# Tuning a minibinder against a bacterial cupin type-2 domain-containing protein

Target sequence: MQKSKVLKPNEINWEPHPQLANAKVAYLLSNRDEKVDVTCLLVHLPAGTQVEKHTHENSDDIVYVLKGKGKMWIDQVGDVPMVEGTFIRIPKGVLHQPRHIEEDLIAYDVFYPFLA

Starting binder, 93 residues: SKELYKIYEEIVEEYKKAKTLEEKEKLDEKIAELRQKLYKKFKDVMDDDIPDLTEEEKEAREFYKELWKNLDKLSRKVAREVRELKEERRQAQ

Folding the sequences together gives this model.
Amino acid sequence: MQKSKVLKPNEINWEPHPQLANAKVAYLLSNRDEKVDVTCLLVHLPAGTQVEKHTHENSDDIVYVLKGKGKMWIDQVGDVPMVEGTFIRIPKGVLHQPRHIEEDLIAYDVFYPFLA
Amino acid sequence: SKELYKIYEEIVEEYKKAKTLEEKEKLDEKIAELRQKLYKKFKDVMDDDIPDLTEEEKEAREFYKELWKNLDKLSRKVAREVRELKEERRQAQ
């Protein structure tokens, strides 16, 4: 039986992003720790961050922007604005790129099925 | 731009001298500032999918990509060393 999970603000652990040296992530819920089918994390992209175009082969990438300003480039769509309140769902296998990060961007990011 | 590359070279020289946790954390700040200057200067040419760039604009994009790549490598080194120094300080307490 899975247990409920509650993280208070002071319990959120920010760590270096695994691939972007200037960015950070905070894992809120993961398969590694909770054996659930989803990854939920916060990501912090500093202003000026450049991310390479990429895909997630086996996971949807669901993004909700909490703060900041930038763009998400999505194949077949082009650039879409990322501002507070923006919701984006990127299906598995779809090429995309967070870019033009004009203000430090914080987003809630969900991968289903999980990445970690 | 020659000015941005000179700032990068100055950061590299400071990296060679930096010993303390605080000195290395200052390098992170300087790297972040340079990334922002790069974005502001190159935002109109930086993307790989912009059509019809002039030869001058293509040269600017290549300069941006190379300098960004160099900063990324340096930032990874600094981040690793900061992590190691924090662990040393934690163990000493």

The site on this cupin protein is mostly loops, including P16, Q19 to N22, A47 to K53 and H100 to D104, with W73 and R99 on strands. The binder faces it with helix 2 (R35, Q36, Y39), helix 3 (W68, R76) and the loop between them, where D47 and D49 meet the target's K53, R99 and H100.

All structures and changes in binding described here come from computation, with no laboratory measurement. Each candidate makes one substitution in the parent, the best design so far.

## 1. R35L

Q: On helix 2, binder R35 rests against target N22. What happens with a hydrophobic leucine there?

A: Predicted affinity is lower, and the parent stays. No reliable pose emerges, but leucine may be a poor partner for the polar amide of N22.

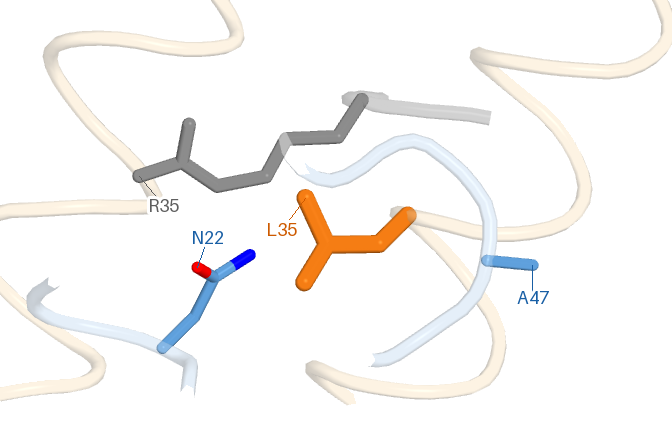
R35L is shown with the old side chain gray, the new one orange, and target N22 and A47 blue. These views use one predicted model apiece and draw its polar contacts as dashes; a bond that most other predictions lack is treated as absent in the text.

## 2. Q36E

Q: Binder Q36, also on helix 2, touches target A47. Glutamate keeps its shape but adds a negative charge; does that matter?

A: Computed binding goes down sharply, and the binder cannot be placed with confidence. One possible cause is repulsion from acidic target residues such as E102.

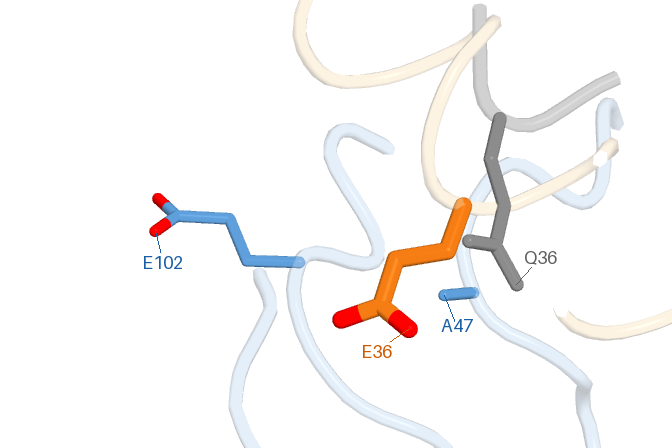
Q36E is shown with target A47 and E102.

## 3. R35Q

Q: Glutamine is polar like arginine, but shorter and neutral. Can it take over binder R35's contact with target N22?

A: The predicted effect is strongly negative, with no dependable pose. Polarity alone is apparently not enough at this position.

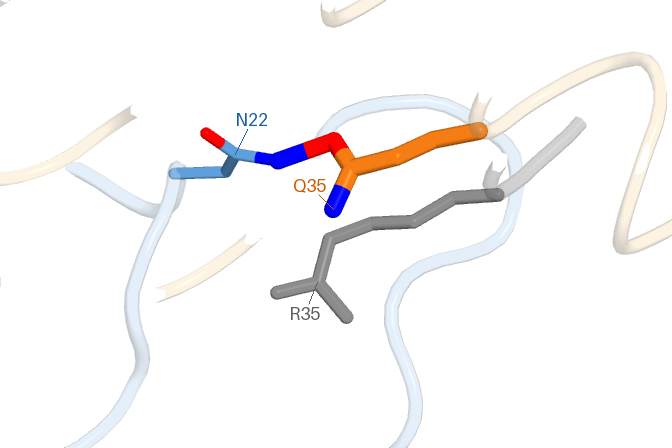
R35Q appears beside target N22.

## 4. M46L

Q: In the binder's loop, M46 only grazes target Q50 and H100. How does another hydrophobic residue, leucine, fare?

A: The modelled interface deteriorates badly, leaving the pose uncertain. Such light contacts do not explain the loss; methionine may help shape the binder's loop.

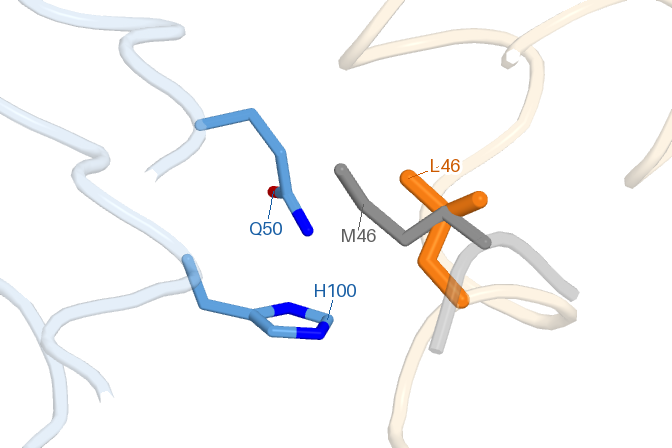
M46L is overlaid on the parent's pose, near target Q50 and H100.

## 5. Y39L

Q: Binder Y39 on helix 2 lies against target G48, H100 and E102, and hydrogen-bonds to H100. What does leucine do in its place?

A: It is predicted to weaken binding greatly, and no trustworthy pose results. Leucine probably lacks the reach and flat surface with which tyrosine spans these target loops, and its side chain cannot hydrogen-bond.

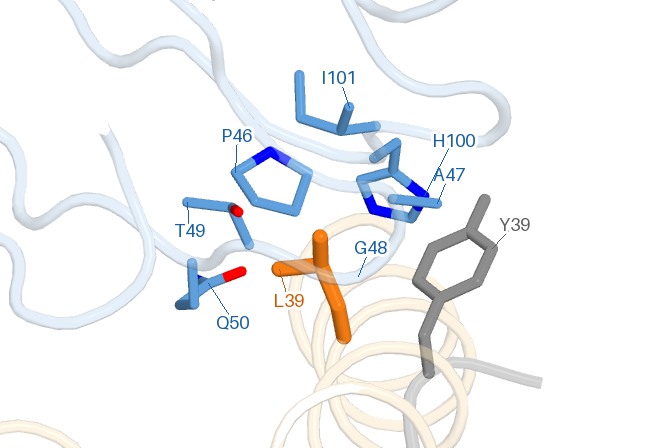
Y39L is overlaid on the parent's pose, with target residues including G48, Q50 and H100.

## 6. R35Y

Q: Suppose binder R35, next to target N22, becomes tyrosine, a rigid ring with a polar tip. Which way does the prediction move?

A: The modelled interface improves, and this candidate becomes the parent. Y35 keeps the N22 contact and adds target G48, while binder Y39 and W68 stop packing there. Glycine leaves its backbone exposed, so covering it from position 35 may be what helps.

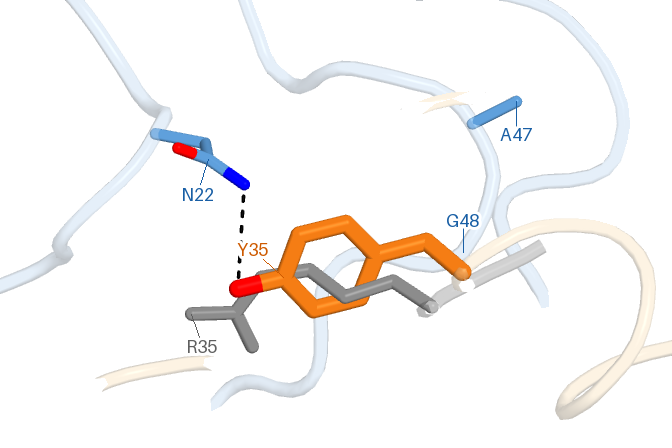
R35Y is shown with target N22, A47 and G48.

## 7. Q36K

Q: Binder Q36 sits against target A47. What follows from giving it lysine's positive charge?

A: Predicted affinity is higher, so the parent now carries R35Y+Q36K. K36 still touches A47 and forms no new salt bridge. Given the loss with glutamate, a longer-range attraction to the target's acidic E102 and D104 is plausible.

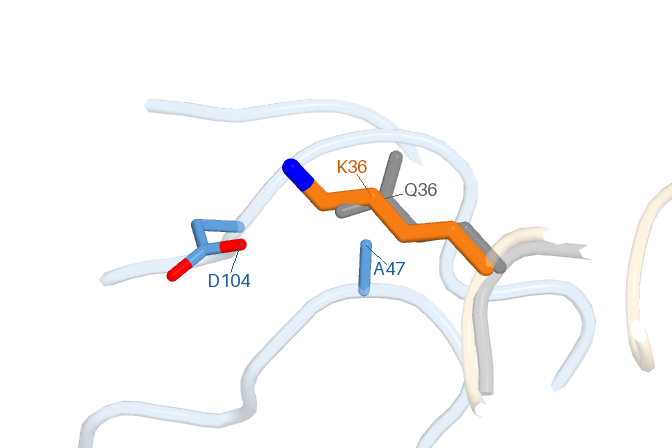
Q36K appears with target A47 and D104.

## 8. R83E

Q: On helix 3, binder R83 leans on target P16. What does reversing its charge do?

A: Computed binding is essentially unchanged, and the parent keeps R83. E83 makes no persistent contact with the target, which suggests that the proline contact contributes little.

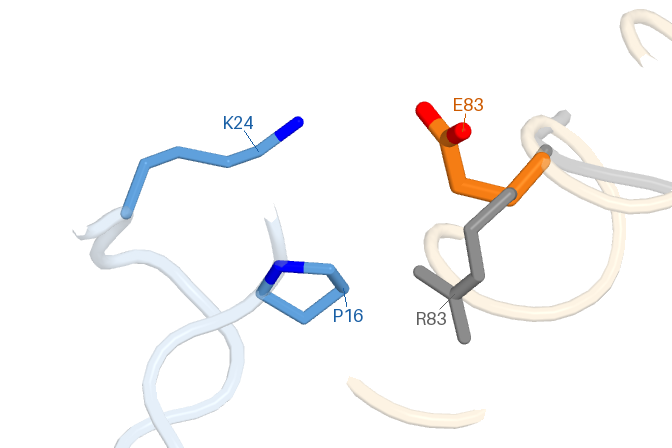
R83E is shown with target P16 and K24.

## 9. R76I

Q: Binder R76 on helix 3 hydrogen-bonds to the backbone of target Q19 and lies against A21. How does isoleucine compare?

A: Predicted affinity is far lower, and the binder's placement is unclear. Isoleucine could suit an alanine neighbour, but its side chain cannot donate to a backbone carbonyl, a likely reason for the loss.

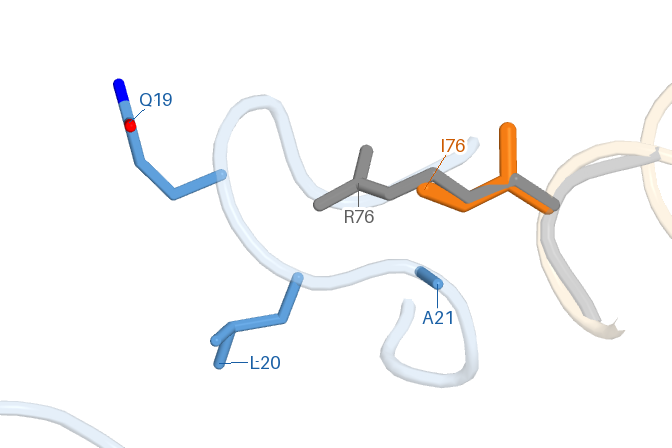
R76I is overlaid on the parent's pose, beside target Q19, L20 and A21.

## 10. Y39F

Q: In this parent, binder Y39 contacts target H100 and E102. What if only its hydroxyl is removed?

A: The predicted effect is negative, so tyrosine stays. F39 touches the same two residues, and the contacts therefore do not explain the drop. The ring seems to preserve the packing, while the hydroxyl may suit the polar surroundings.

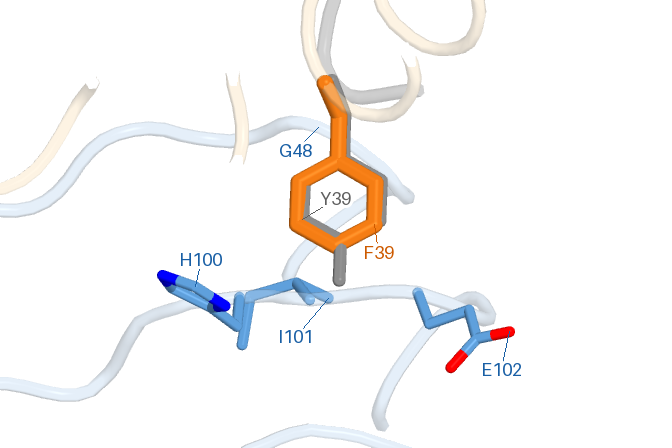
Y39F is shown with target G48, H100, I101 and E102.

## 11. Y35I

Q: Binder Y35 covers target N22 and G48. What changes with the smaller, branched isoleucine?

A: Predicted affinity holds about level, and Y35 is retained. I35 touches G48 but not N22; binder Y39 regains its G48 contact, and binder W68 loses a hydrogen bond to that glycine's backbone. These shifts may roughly cancel.

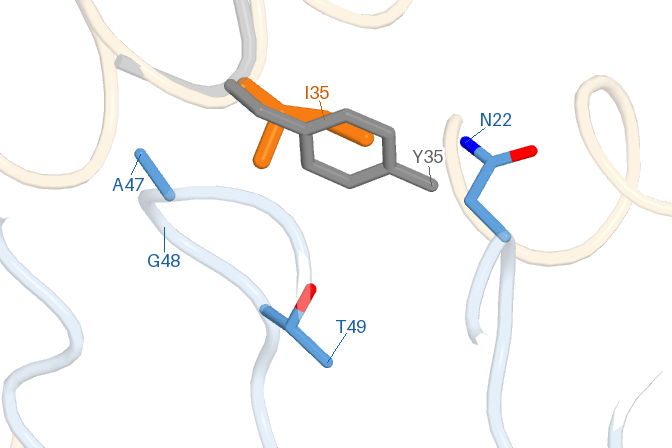
Y35I appears among target N22, A47, G48 and T49.

## 12. R76V

Q: Binder R76 reaches target A21 and the backbone of Q19. Can a compact valine serve here?

A: Computed binding goes down steeply, with no convincing pose. Valine and isoleucine fare alike, suggesting that this target loop calls for arginine's length and hydrogen-bonding tip.

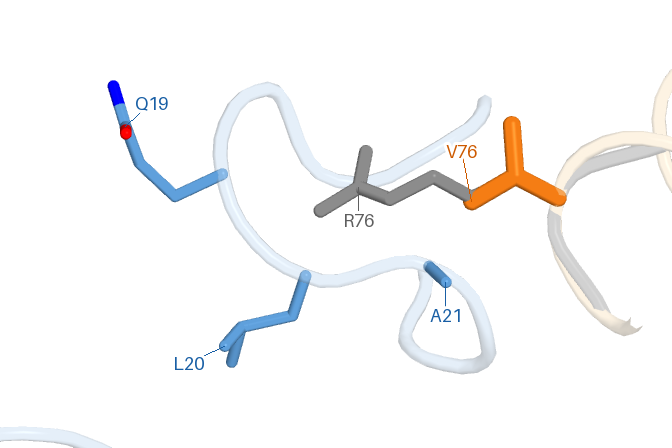
R76V is overlaid on the parent's pose, near target Q19, L20 and A21.

## 13. W68N

Q: Binder W68 on helix 3 presses against target T49 and Q50 and hydrogen-bonds to the backbone of G48. What comes of a much smaller asparagine?

A: The substitution is predicted to strengthen binding and joins the parent. N68 only brushes Q50, while binder D72 gains a contact with target A21 and binder M46 no longer packs against target H100. Removing the bulky ring may let helix 3 settle more favourably against the target.

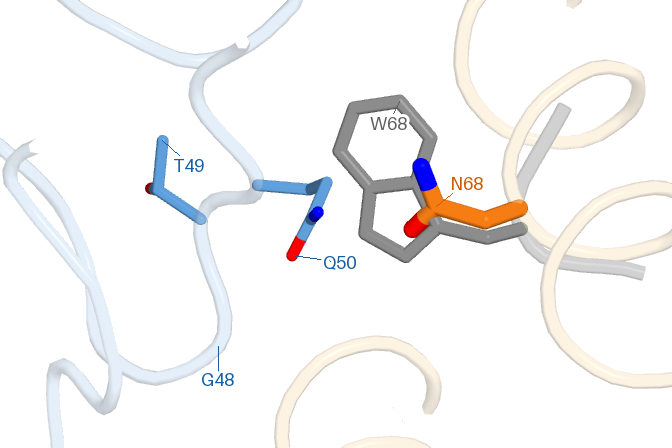
W68N is shown with target G48, T49 and Q50.

## 14. Y39T

Q: Threonine offers a hydroxyl without a ring. Can it replace binder Y39 against target H100 and E102?

A: The modelled interface deteriorates severely, and the pose is unreliable. Threonine is probably too short. Together with leucine and phenylalanine, it suggests that the ring matters most and that the hydroxyl helps when carried at the ring's tip.

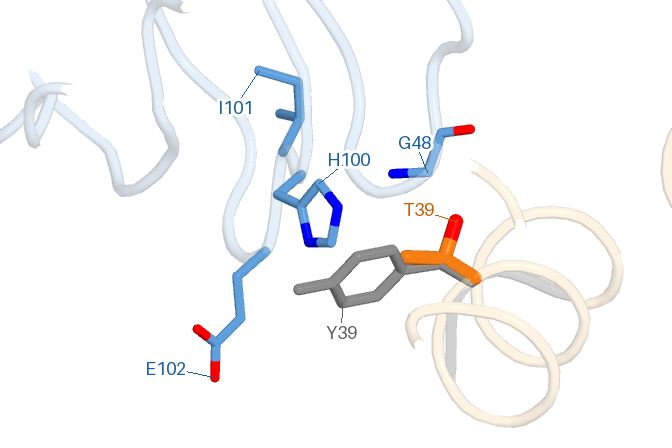
Y39T is overlaid on the parent's pose, with target G48, H100, I101 and E102.

## 15. Y64T

Q: Binder Y64 on helix 3 both rests on target Q50 and hydrogen-bonds to it. How does threonine do at this position?

A: The predicted effect is large and negative, with no well-defined complex. A hydroxyl so close to the helix probably cannot reach Q50, and the ring's packing surface is gone too.

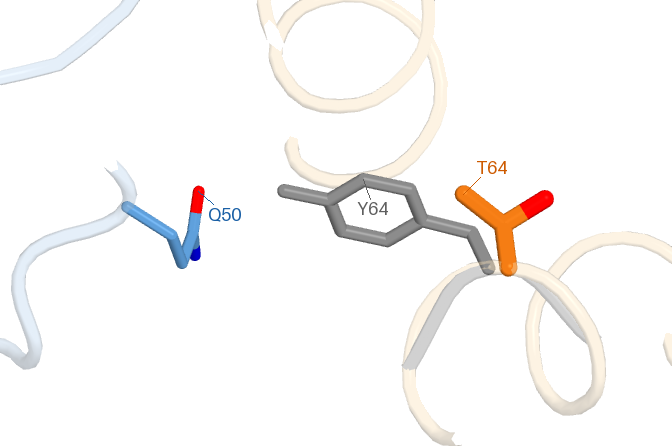
Y64T is overlaid on the parent's pose, beside target Q50.

## 16. Y35F

Q: Binder Y35 touches target N22 and G48. What happens when the ring stays and the hydroxyl goes?

A: Predicted affinity is much lower, and no pose is dependable. The hydroxyl may help a large ring fit beside polar N22. Yet isoleucine matches tyrosine without one, in an earlier parent, so the contacts offer no simple rule.

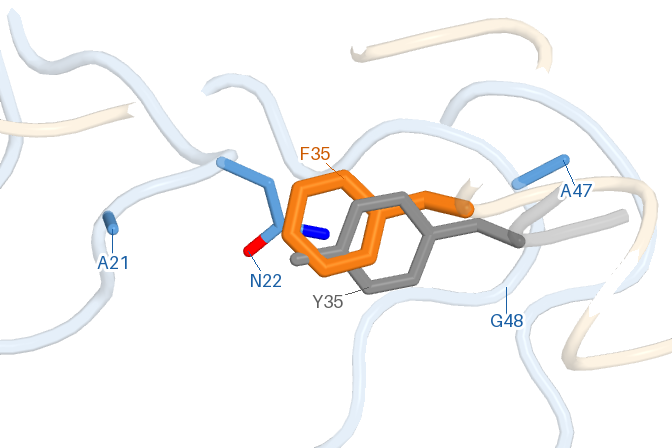
Y35F appears with target A21, N22, A47 and G48.

## 17. M46D

Q: Binder M46 makes only glancing contact with target Q50 and H100. What does another aspartate bring to this already acidic binder loop?

A: It is predicted to weaken binding markedly, leaving the placement in doubt. Since leucine also fares badly, the loss of methionine's long, flexible chain may matter more than the added charge.

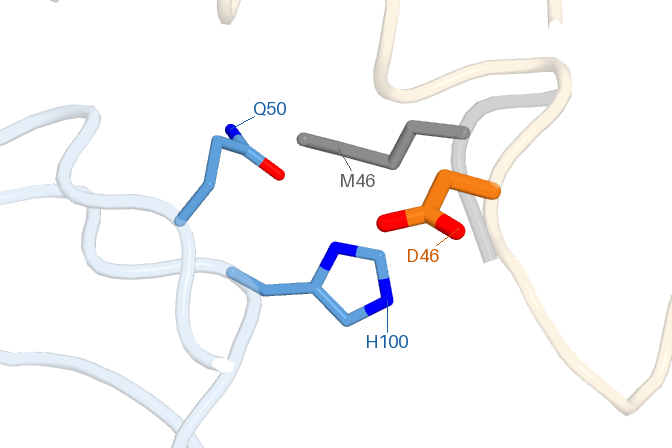
M46D is shown with target Q50 and H100.

## 18. D49E

Q: In the binder's loop, D49 forms salt bridges with target K53 and R99. Glutamate keeps the charge and adds one methylene; what is the result?

A: Computed binding goes down a long way, without a reliable pose, and the parent stays. The shorter aspartate probably holds its carboxylate where both target residues can reach it.

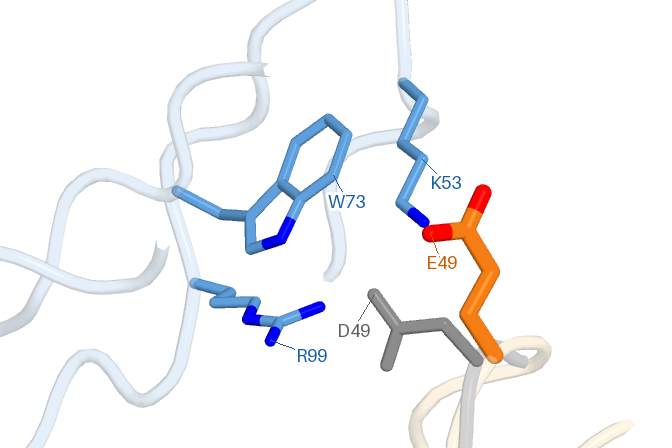
D49E is overlaid on the parent's pose, with target K53, W73 and R99.

## The resulting design

The best design is R35Y+Q36K+W68N. Its predicted binding is far better than the starting binder's, and its interface is modelled with confidence.

Final sequence: SKELYKIYEEIVEEYKKAKTLEEKEKLDEKIAELYKKLYKKFKDVMDDDIPDLTEEEKEAREFYKELNKNLDKLSRKVAREVRELKEERRQAQ

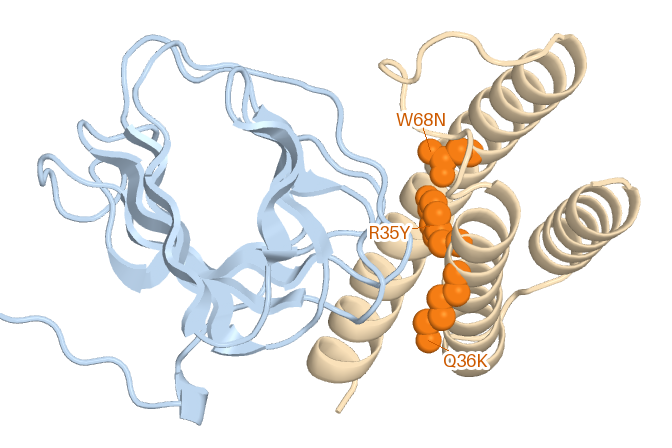
The whole complex shows the target in pale blue, the binder in pale orange, and the R35Y+Q36K+W68N side chains as orange spheres.

## What this target wants from a binder

On binder helix 2, the predictions favour tyrosine at 39 against target H100 and E102, and lysine at 36 beside target A47. Position 35 does best with tyrosine or isoleucine, both of which reach target G48. Leucine, glutamine and phenylalanine are disfavoured there, as is glutamate at 36.

In the binder's loop, they favour aspartate at 49, paired with target K53 and R99, and methionine at 46 despite its light contact. Binder D47 touches target R99 and hydrogen-bonds to H100, though no candidate tests it.

On helix 3, they favour long side chains with polar tips at two positions: Y64 for target Q50, and R76 for the backbone of target Q19. Asparagine is preferred to tryptophan at 68, and position 83 tolerates a charge reversal.

Above all, the predictions argue against shortening binder Y39, Y64 or R76, and against assuming that a conservative substitution is safe: Y35F, M46L and D49E each carry a large computed cost.